Reshaping a minibinder against a Psychrobacter DUF4878 protein

The starting design is an 86-residue helical minibinder whose first and third helices lie against the target, a DUF4878 domain-containing protein from Psychrobacter.

Target sequence: MTLFLLFILFFVTYSKAPPDSVIEQLIAAQYKEGNKIMQAAKTNASNNKNDKMAQDISSLMERMMPTLERVENIDCNRVKGNRTYSCTADITQTMAGNSRTNKTIFNVYHAKGEWTLDN

Starting binder: SDDDDDSDGDPLKIFVLGTKLGKAILKFSKIMKSGDDDVDELKAILKEVKAIRKEMKAMNNPQLKEALKLIPRIIKKMEKEIADLE

The two are predicted to dock like this:
Amino acid sequence: MTLFLLFILFFVTYSKAPPDSVIEQLIAAQYKEGNKIMQAAKTNASNNKNDKMAQDISSLMERMMPTLERVENIDCNRVKGNRTYSCTADITQTMAGNSRTNKTIFNVYHAKGEWTLDN
Amino acid sequence: SDDDDDSDGDPLKIFVLGTKLGKAILKFSKIMKSGDDDVDELKAILKEVKAIRKEMKAMNNPQLKEALKLIPRIIKKMEKEIADLE
Repeated sequence: MTLFLLFILFFVTYSKAPPDSVIEQLIAAQYKEGNKIMQAAKTNASNNKNDKMAQDISSLMERMMPTLERVENIDCNRVKGNRTYSCTADITQTMAGNSRTNKTIFNVYHAKGEWTLDN
Repeated sequence: SDDDDDSDGDPLKIFVLGTKLGKAILKFSKIMKSGDDDVDELKAILKEVKAIRKEMKAMNNPQLKEALKLIPRIIKKMEKEIADLE
């Protein structure tokens, strides 16, 4: 029956891996959130202008804040039930003026209607 | 080769540690600015900063070289600030 075939197709599509664009967005969002925190620590330190501790904090935060350049070659495979995927991606970032690309392994899982990066 | 065993090019781990460090520094600064004499929480934050430094050192990542020069100086100053409150 035609309706039964539609249900089968629906179940198959529901078990798909997260799209590459979702993985890119999750990684970018993590960088944005972390850089916001490190920038706040840097800004807070700069408000104490003649304090050597504040200068060291500002320098430390600047050196720890990376720029995410690109995320490539994303490959996600199901590992635990229908909701967890083990992913690899080539992440290129610039930190302290040095750009490096590294193959990175991470998990993503689907919960409460959204994908979440597990690190 | 031994230098090539600097294999932990895990940008996400480096980034997570930087974020934790930023949070710890902000909390320390907030307590110091508030004028509250919460020495126990300041000591807990310092312990966290020391733990983060240990993790960063264990990564053996050359991108962290300059950061690892700064953290001990910050730790020493945090210790002085706490001692002045005691």

The binder's Pro11 and Leu12 rest on the target's strands, its Phe15 sits by target Tyr31, and its Leu70 and Ile74 cover target Asp56 and Leu60. All structures and binding effects here come from computation, not experiment. Each variant is compared with the parent sequence, the best design so far. Substitutions are always in the binder.

Q: Is Leu12Val/Leu26Met/Leu70Phe a gain-of-affinity combination?

A: No, predicted affinity falls. Met26 and Phe70 keep the old contacts, but the shorter Val12 leaves target Tyr31, Ile91, Thr104 and Phe106 for Asn119. Losing that largely hydrophobic seat is a plausible cause.

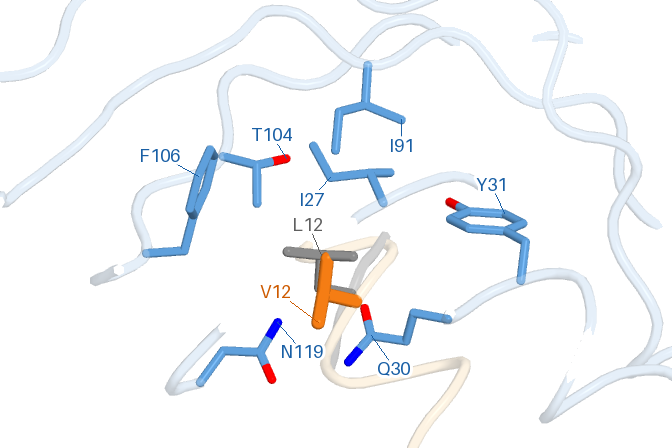
Leu12Val near target Tyr31, Ile91 and Phe106, with the old side chain gray, the new orange and target residues blue. In every panel, a dashed line is a polar contact in that particular model; only those that persist from model to model count as bonds in the text.

Q: How does Gly18Leu/Leu26Gln/Glu66Tyr look for binding?

A: Unremarkable, with predicted binding unchanged. Leu18 fills space against target Met38 and Met64, and Tyr66 adds target Leu60 and Met64. Gln26 loses target Asn44, as does binder Ser29, so gains and losses may cancel.

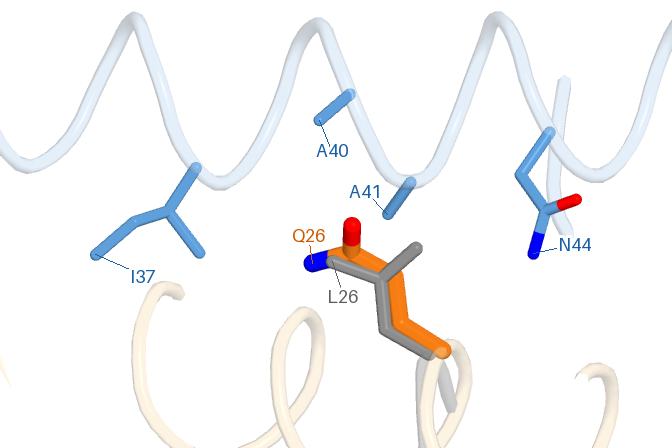
Leu26Gln beside target Ala40, Ala41 and Asn44.

Q: Suppose Lys23Val/Leu70Arg were introduced. What would happen to binding?

A: It would probably weaken. Val23 still touches target Ile37. Arg70 hydrogen-bonds to target Ser59, but brings positive charge close to target Arg63 with no compensating salt bridge, which may be costly.

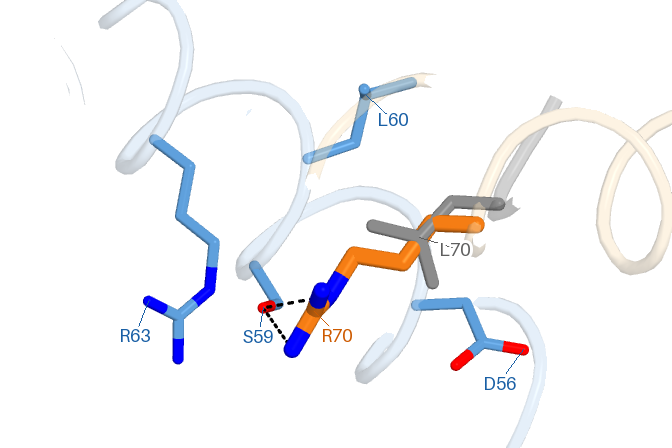
Leu70Arg beside target Ser59, Leu60 and Arg63.

Q: Does Ser29Gly/Lys33Gln/Lys77His bring a gain in affinity?

A: Yes, predicted affinity improves, and this becomes the parent sequence. Gly29 gives up a hydrogen bond to target Asn44, while Gln33 bonds to both its side chain and backbone. His77 trades a salt bridge with target Asp56 for a hydrogen bond and packing. Any of them could be responsible.

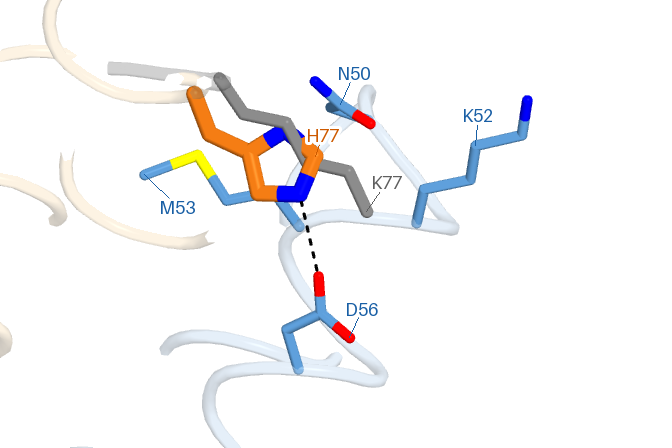
Lys77His beside target Lys52, Met53 and Asp56.

Q: How does Leu12Glu/Phe15Tyr/Gln63Ile look?

A: Poor; modelled binding deteriorates. Glu12 finds no lasting contact, as might be expected of a charge at a greasy site. Tyr15 keeps only target Tyr31 and Pro66, and Ile63 swaps target Arg100 for Asn98.

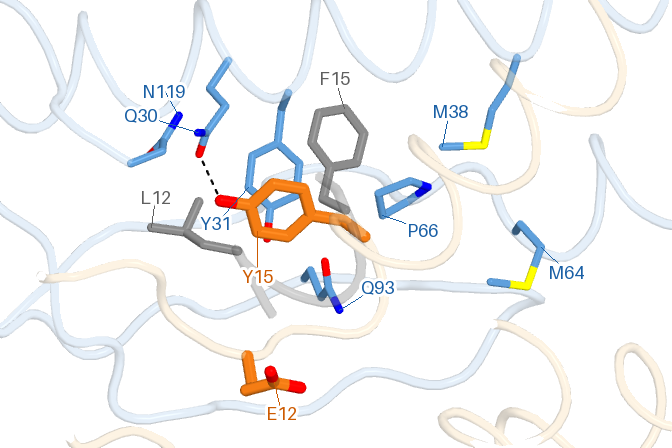
Phe15Tyr and Leu12Glu near target Gln30, Tyr31 and Pro66.

Q: Suppose the binder carried Ile25Val/Met78His. What then?

A: Probably little change in binding. Val25 still reaches target Ile57 despite being smaller, and His78, like the methionine before it, only grazes target Met53.

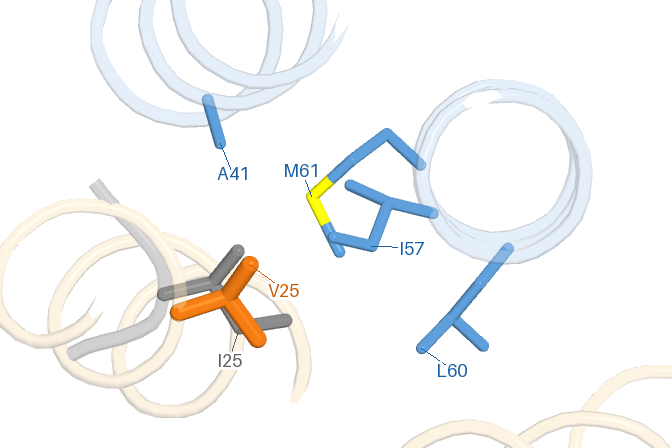
Ile25Val near target Ile57, Leu60 and Met61.

Q: Is Ile14Met/Arg73Met a gain-of-affinity pair?

A: Yes, computed affinity improves, and both are carried forward. Flexible Met14 lies against target Met95, as isoleucine did, while Met73 surrenders a salt bridge to target Asp56. The benefit may be indirect, since binder Asp8 and Asp10 now hydrogen-bond to target Asn102 and Thr104.

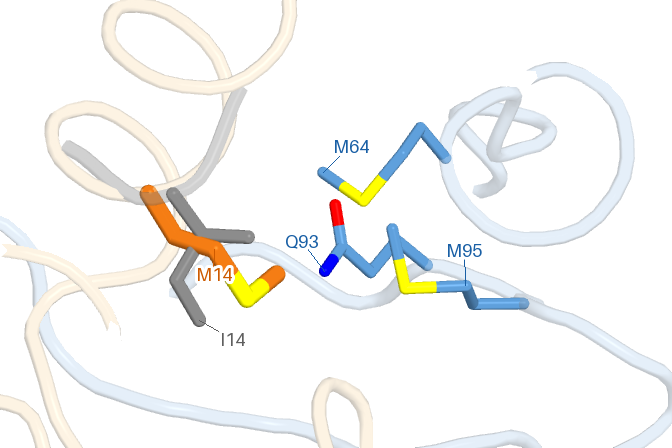
Ile14Met near target Met64, Gln93 and Met95.

Q: What is the binding outlook for Lys13Arg/Gly29Tyr/Glu66Ser?

A: Poor, with weaker binding predicted. Arg13 stays off the target and Ser66 still touches target Arg63. Bulky Tyr29 reaches target Met53 and Ile57, but the hydrogen bonds from binder Asp8 and Asp10 vanish, perhaps because the binder shifts.

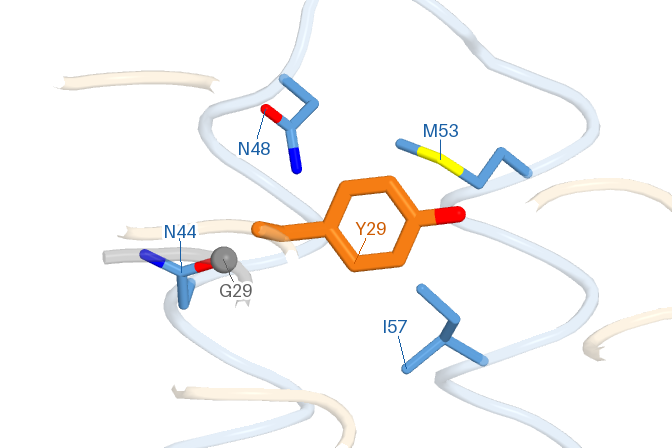
Gly29Tyr near target Asn44, Met53 and Ile57.

Q: What would Asp8Ile/Leu12Gly/Gly29Ala do to binding?

A: It would probably weaken. Ile8 cannot keep aspartate's salt bridge to target Arg100 or hydrogen bond to Asn102, and Gly12 has no side chain to meet target Phe106. Ala29 changes little locally, so the strand losses seem the likelier cause.

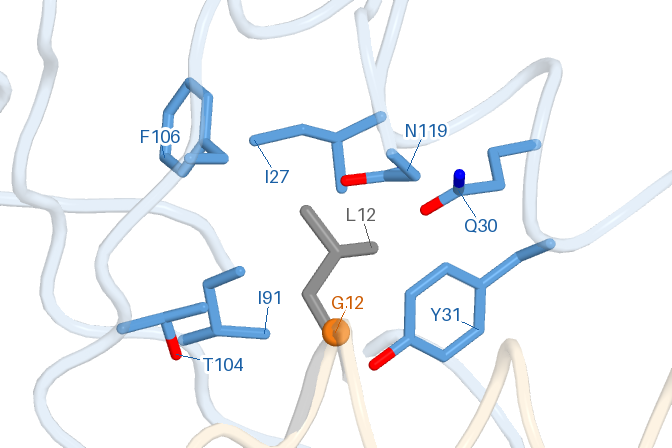
Leu12Gly near target Ile91, Thr104 and Phe106.

Q: Does Gln33Glu/Met73Phe raise affinity?

A: No, predicted affinity is unchanged. Glu33 retains a hydrogen bond to target Asn44 but, lacking an amide donor, loses the one to its backbone. Phe73 remains peripheral, just brushing target Asp56.

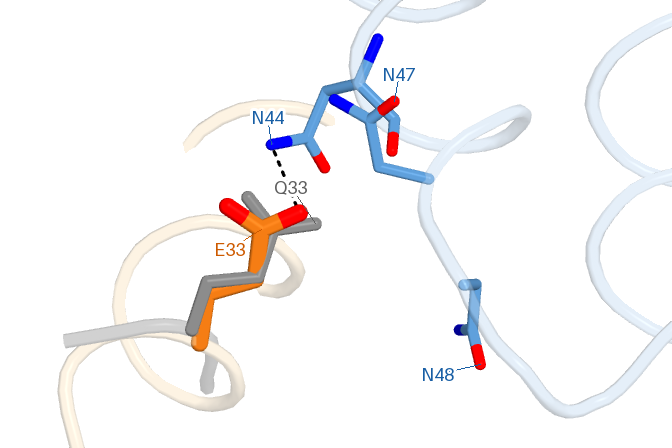
Gln33Glu near target Asn44, Asn47 and Asn48.

Q: How does Met14Thr/Leu26Ile look for binding?

A: Poor; computed binding deteriorates. Thr14 still meets target Met95, while Ile26 keeps target Ala40 and Ala41 but misses Asn44. Binder Asp8 also loses target Arg100 and Asn102. Both new residues are beta-branched, which may suit this helix less well.

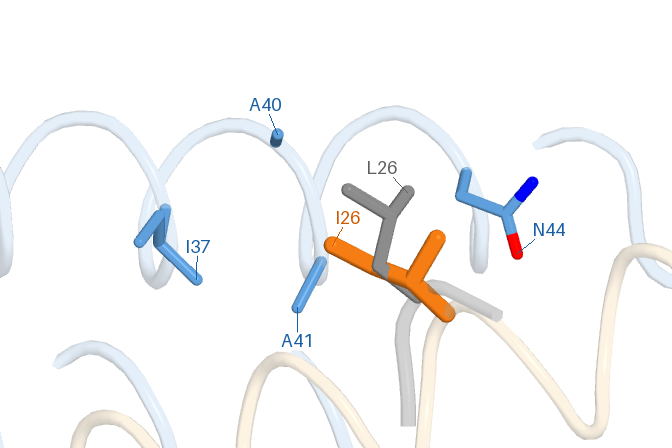
Leu26Ile beside target Ala40, Ala41 and Asn44.

Q: Suppose Ile25Leu/Ile74Val were introduced. How would binding respond?

A: Probably with little change. Leu25 loosens its contact with target Ile57, while the smaller Val74 keeps target Asp56 and Ile57 and adds Leu60.

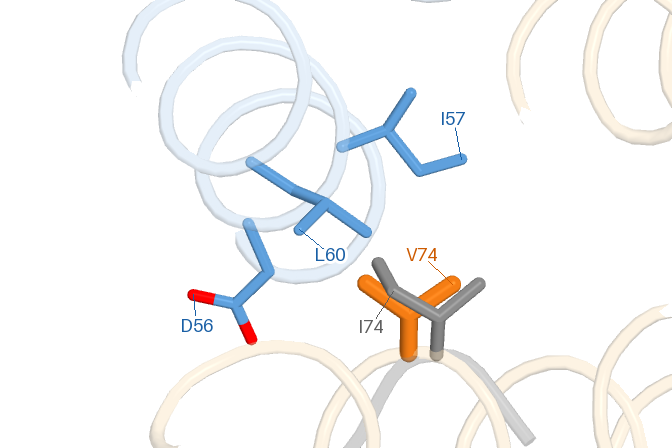
Ile74Val against target Asp56, Ile57 and Leu60.

Q: Is Phe15Leu/Ile74Val a gain-of-affinity pair?

A: Yes, predicted affinity improves, giving a new parent sequence. Leu15 keeps target Gln30, Tyr31 and Pro66 but releases Gly34, Asn35 and Met38. Val74 again adds target Leu60. Binder Leu12 regains target Tyr31, Ile91 and Thr104, so a smaller neighbor may let it settle. Val74 brought no gain alongside Leu25, which hints at Leu15 without isolating it.

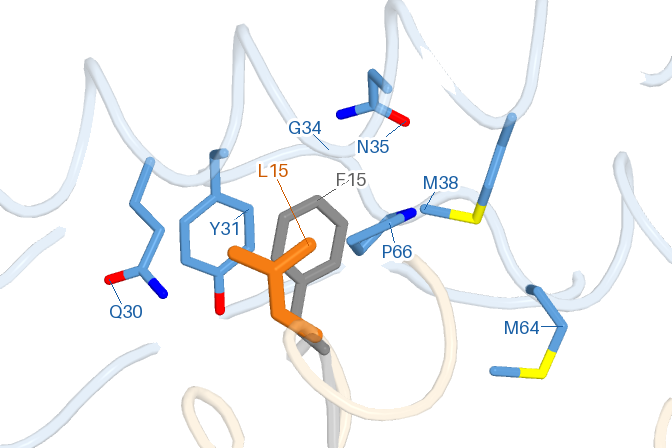
Phe15Leu near target Gln30, Tyr31 and Pro66.

Q: How does Gly22Ala/Glu41Lys look?

A: Unremarkable, with modelled binding steady. The methyl of Ala22 nestles against target Ile37, Met38 and Met61, but binder Leu21 trades target Leu60 and Met61 for Met64. Binder position 41 stays out of the interface with either charge.

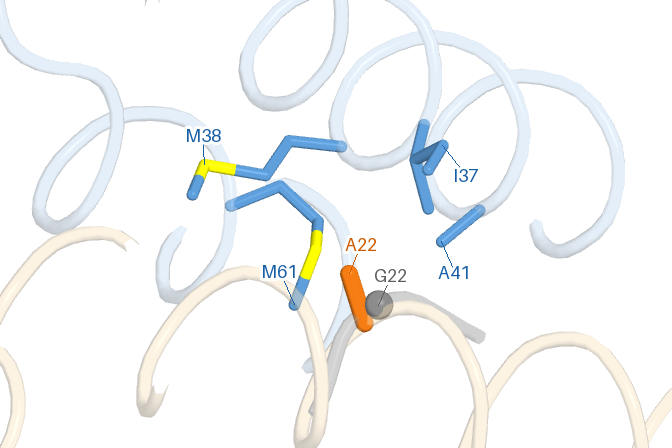
Gly22Ala among target Ile37, Met38 and Met61.

Q: What would happen to binding with Asp10Asn/Leu26Asn?

A: Probably very little. Asn10 drops aspartate's hydrogen bonds to target Thr104 and Ile105, so these appear dispensable. Asn26 exchanges some of leucine's packing for a hydrogen bond to target Asn44.

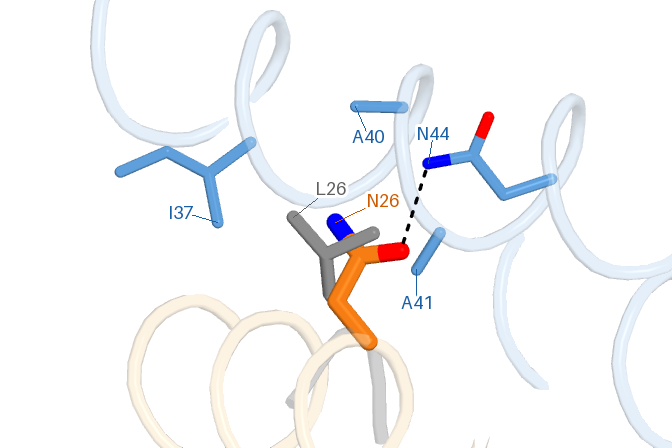
Leu26Asn beside target Ala41 and Asn44.

Q: Does Pro11Ala/Lys23Ser bring a gain in affinity?

A: No, computed affinity is unchanged. Ala11 stays on target Ile91 and Asn102 and, having the backbone NH that proline lacks, can hydrogen-bond to target Thr104. Binder Asp10 loses its bond to that threonine, and short Ser23 hardly reaches target Ile37.

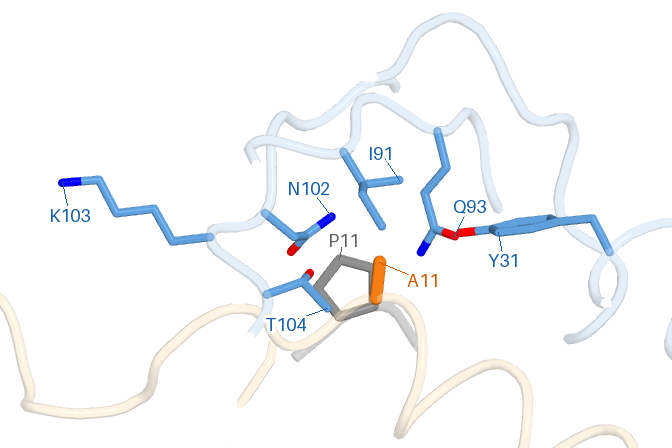
Pro11Ala near target Ile91, Asn102 and Thr104.

Q: How does Pro11Ser/Leu26Phe/Leu70Lys look for binding?

A: Unremarkable; predicted binding holds level. Ser11 hydrogen-bonds to target Ile91, Asn102 and Thr104, and Phe26 keeps leucine's contacts. Lys70 approaches target Arg63, as Arg70 did, but also forms a salt bridge with target Asp56 that may offset the repulsion.

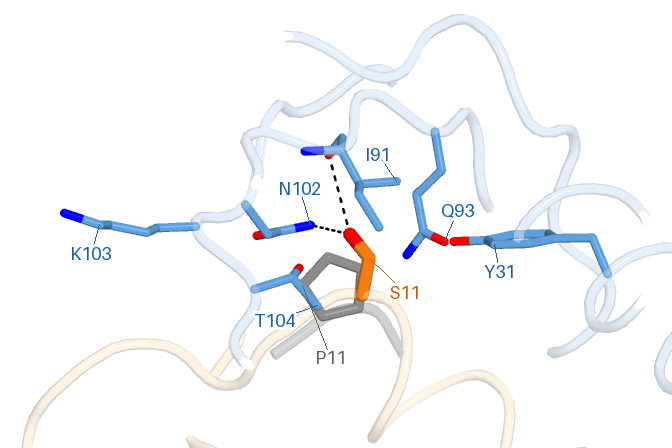
Pro11Ser near target Ile91, Asn102 and Thr104.

Q: Suppose Pro62Glu/Glu66Asp/Met73Arg were introduced. What would binding do?

A: It would probably stay much the same. Glu62 loses proline's packing on target Arg100, while Asp66 and Arg73 form salt bridges with target Arg63 and Asp56. These pairs may gain little because water competes for the charges.

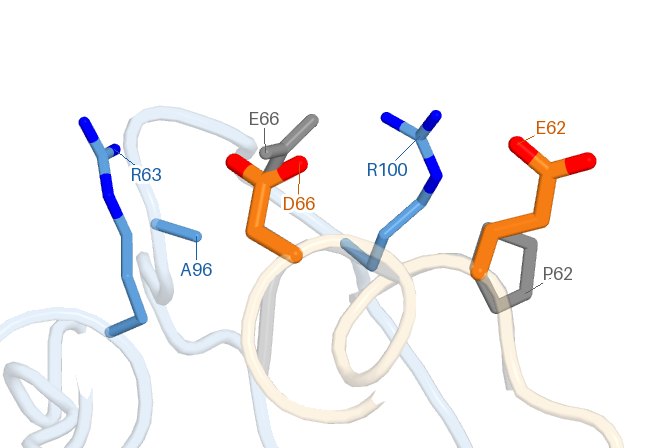
Glu66Asp and Pro62Glu near target Arg63, Ala96 and Arg100.

The best design overall carries Ile14Met/Phe15Leu/Ser29Gly/Lys33Gln/Arg73Met/Ile74Val/Lys77His. It is predicted to bind far better than the starting design, with a confidently modelled interface.

Final binder: SDDDDDSDGDPLKMLVLGTKLGKAILKFGKIMQSGDDDVDELKAILKEVKAIRKEMKAMNNPQLKEALKLIPMVIKHMEKEIADLE

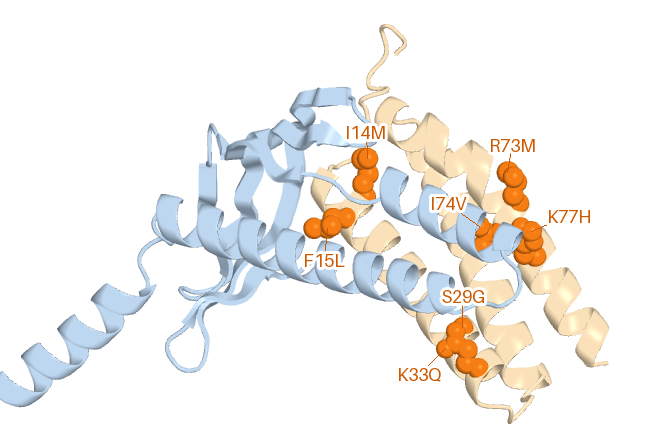
The final complex, with the target pale blue, the binder pale orange and side chains that differ from the start as orange spheres.

The predictions favor a hydrophobic core of well-fitting, moderately sized side chains, although substitutions came in groups and individual roles are inferred. Binder Leu12 has the strongest case, seated among target Tyr31, Ile91 and Phe106: every variant replacing it fares worse. Nearby, the favored binder has Leu15 against target Tyr31 and Met14 against target Met95. Its Leu21, Leu70 and Val74 cover target Leu60.

Around that core, the predictions favor binder Asp8 facing target Arg100 and Asn102, glutamine or glutamate at 33 for target Asn44, and His77 for target Asp56. Binder positions 11 and 73 tolerate variety, as 26 often does. The changes to avoid are shrinking or charging binder Leu12, enlarging its Gly29, and placing an uncompensated positive charge near target Arg63. Extra salt bridges or more contacts do not reliably improve predicted binding.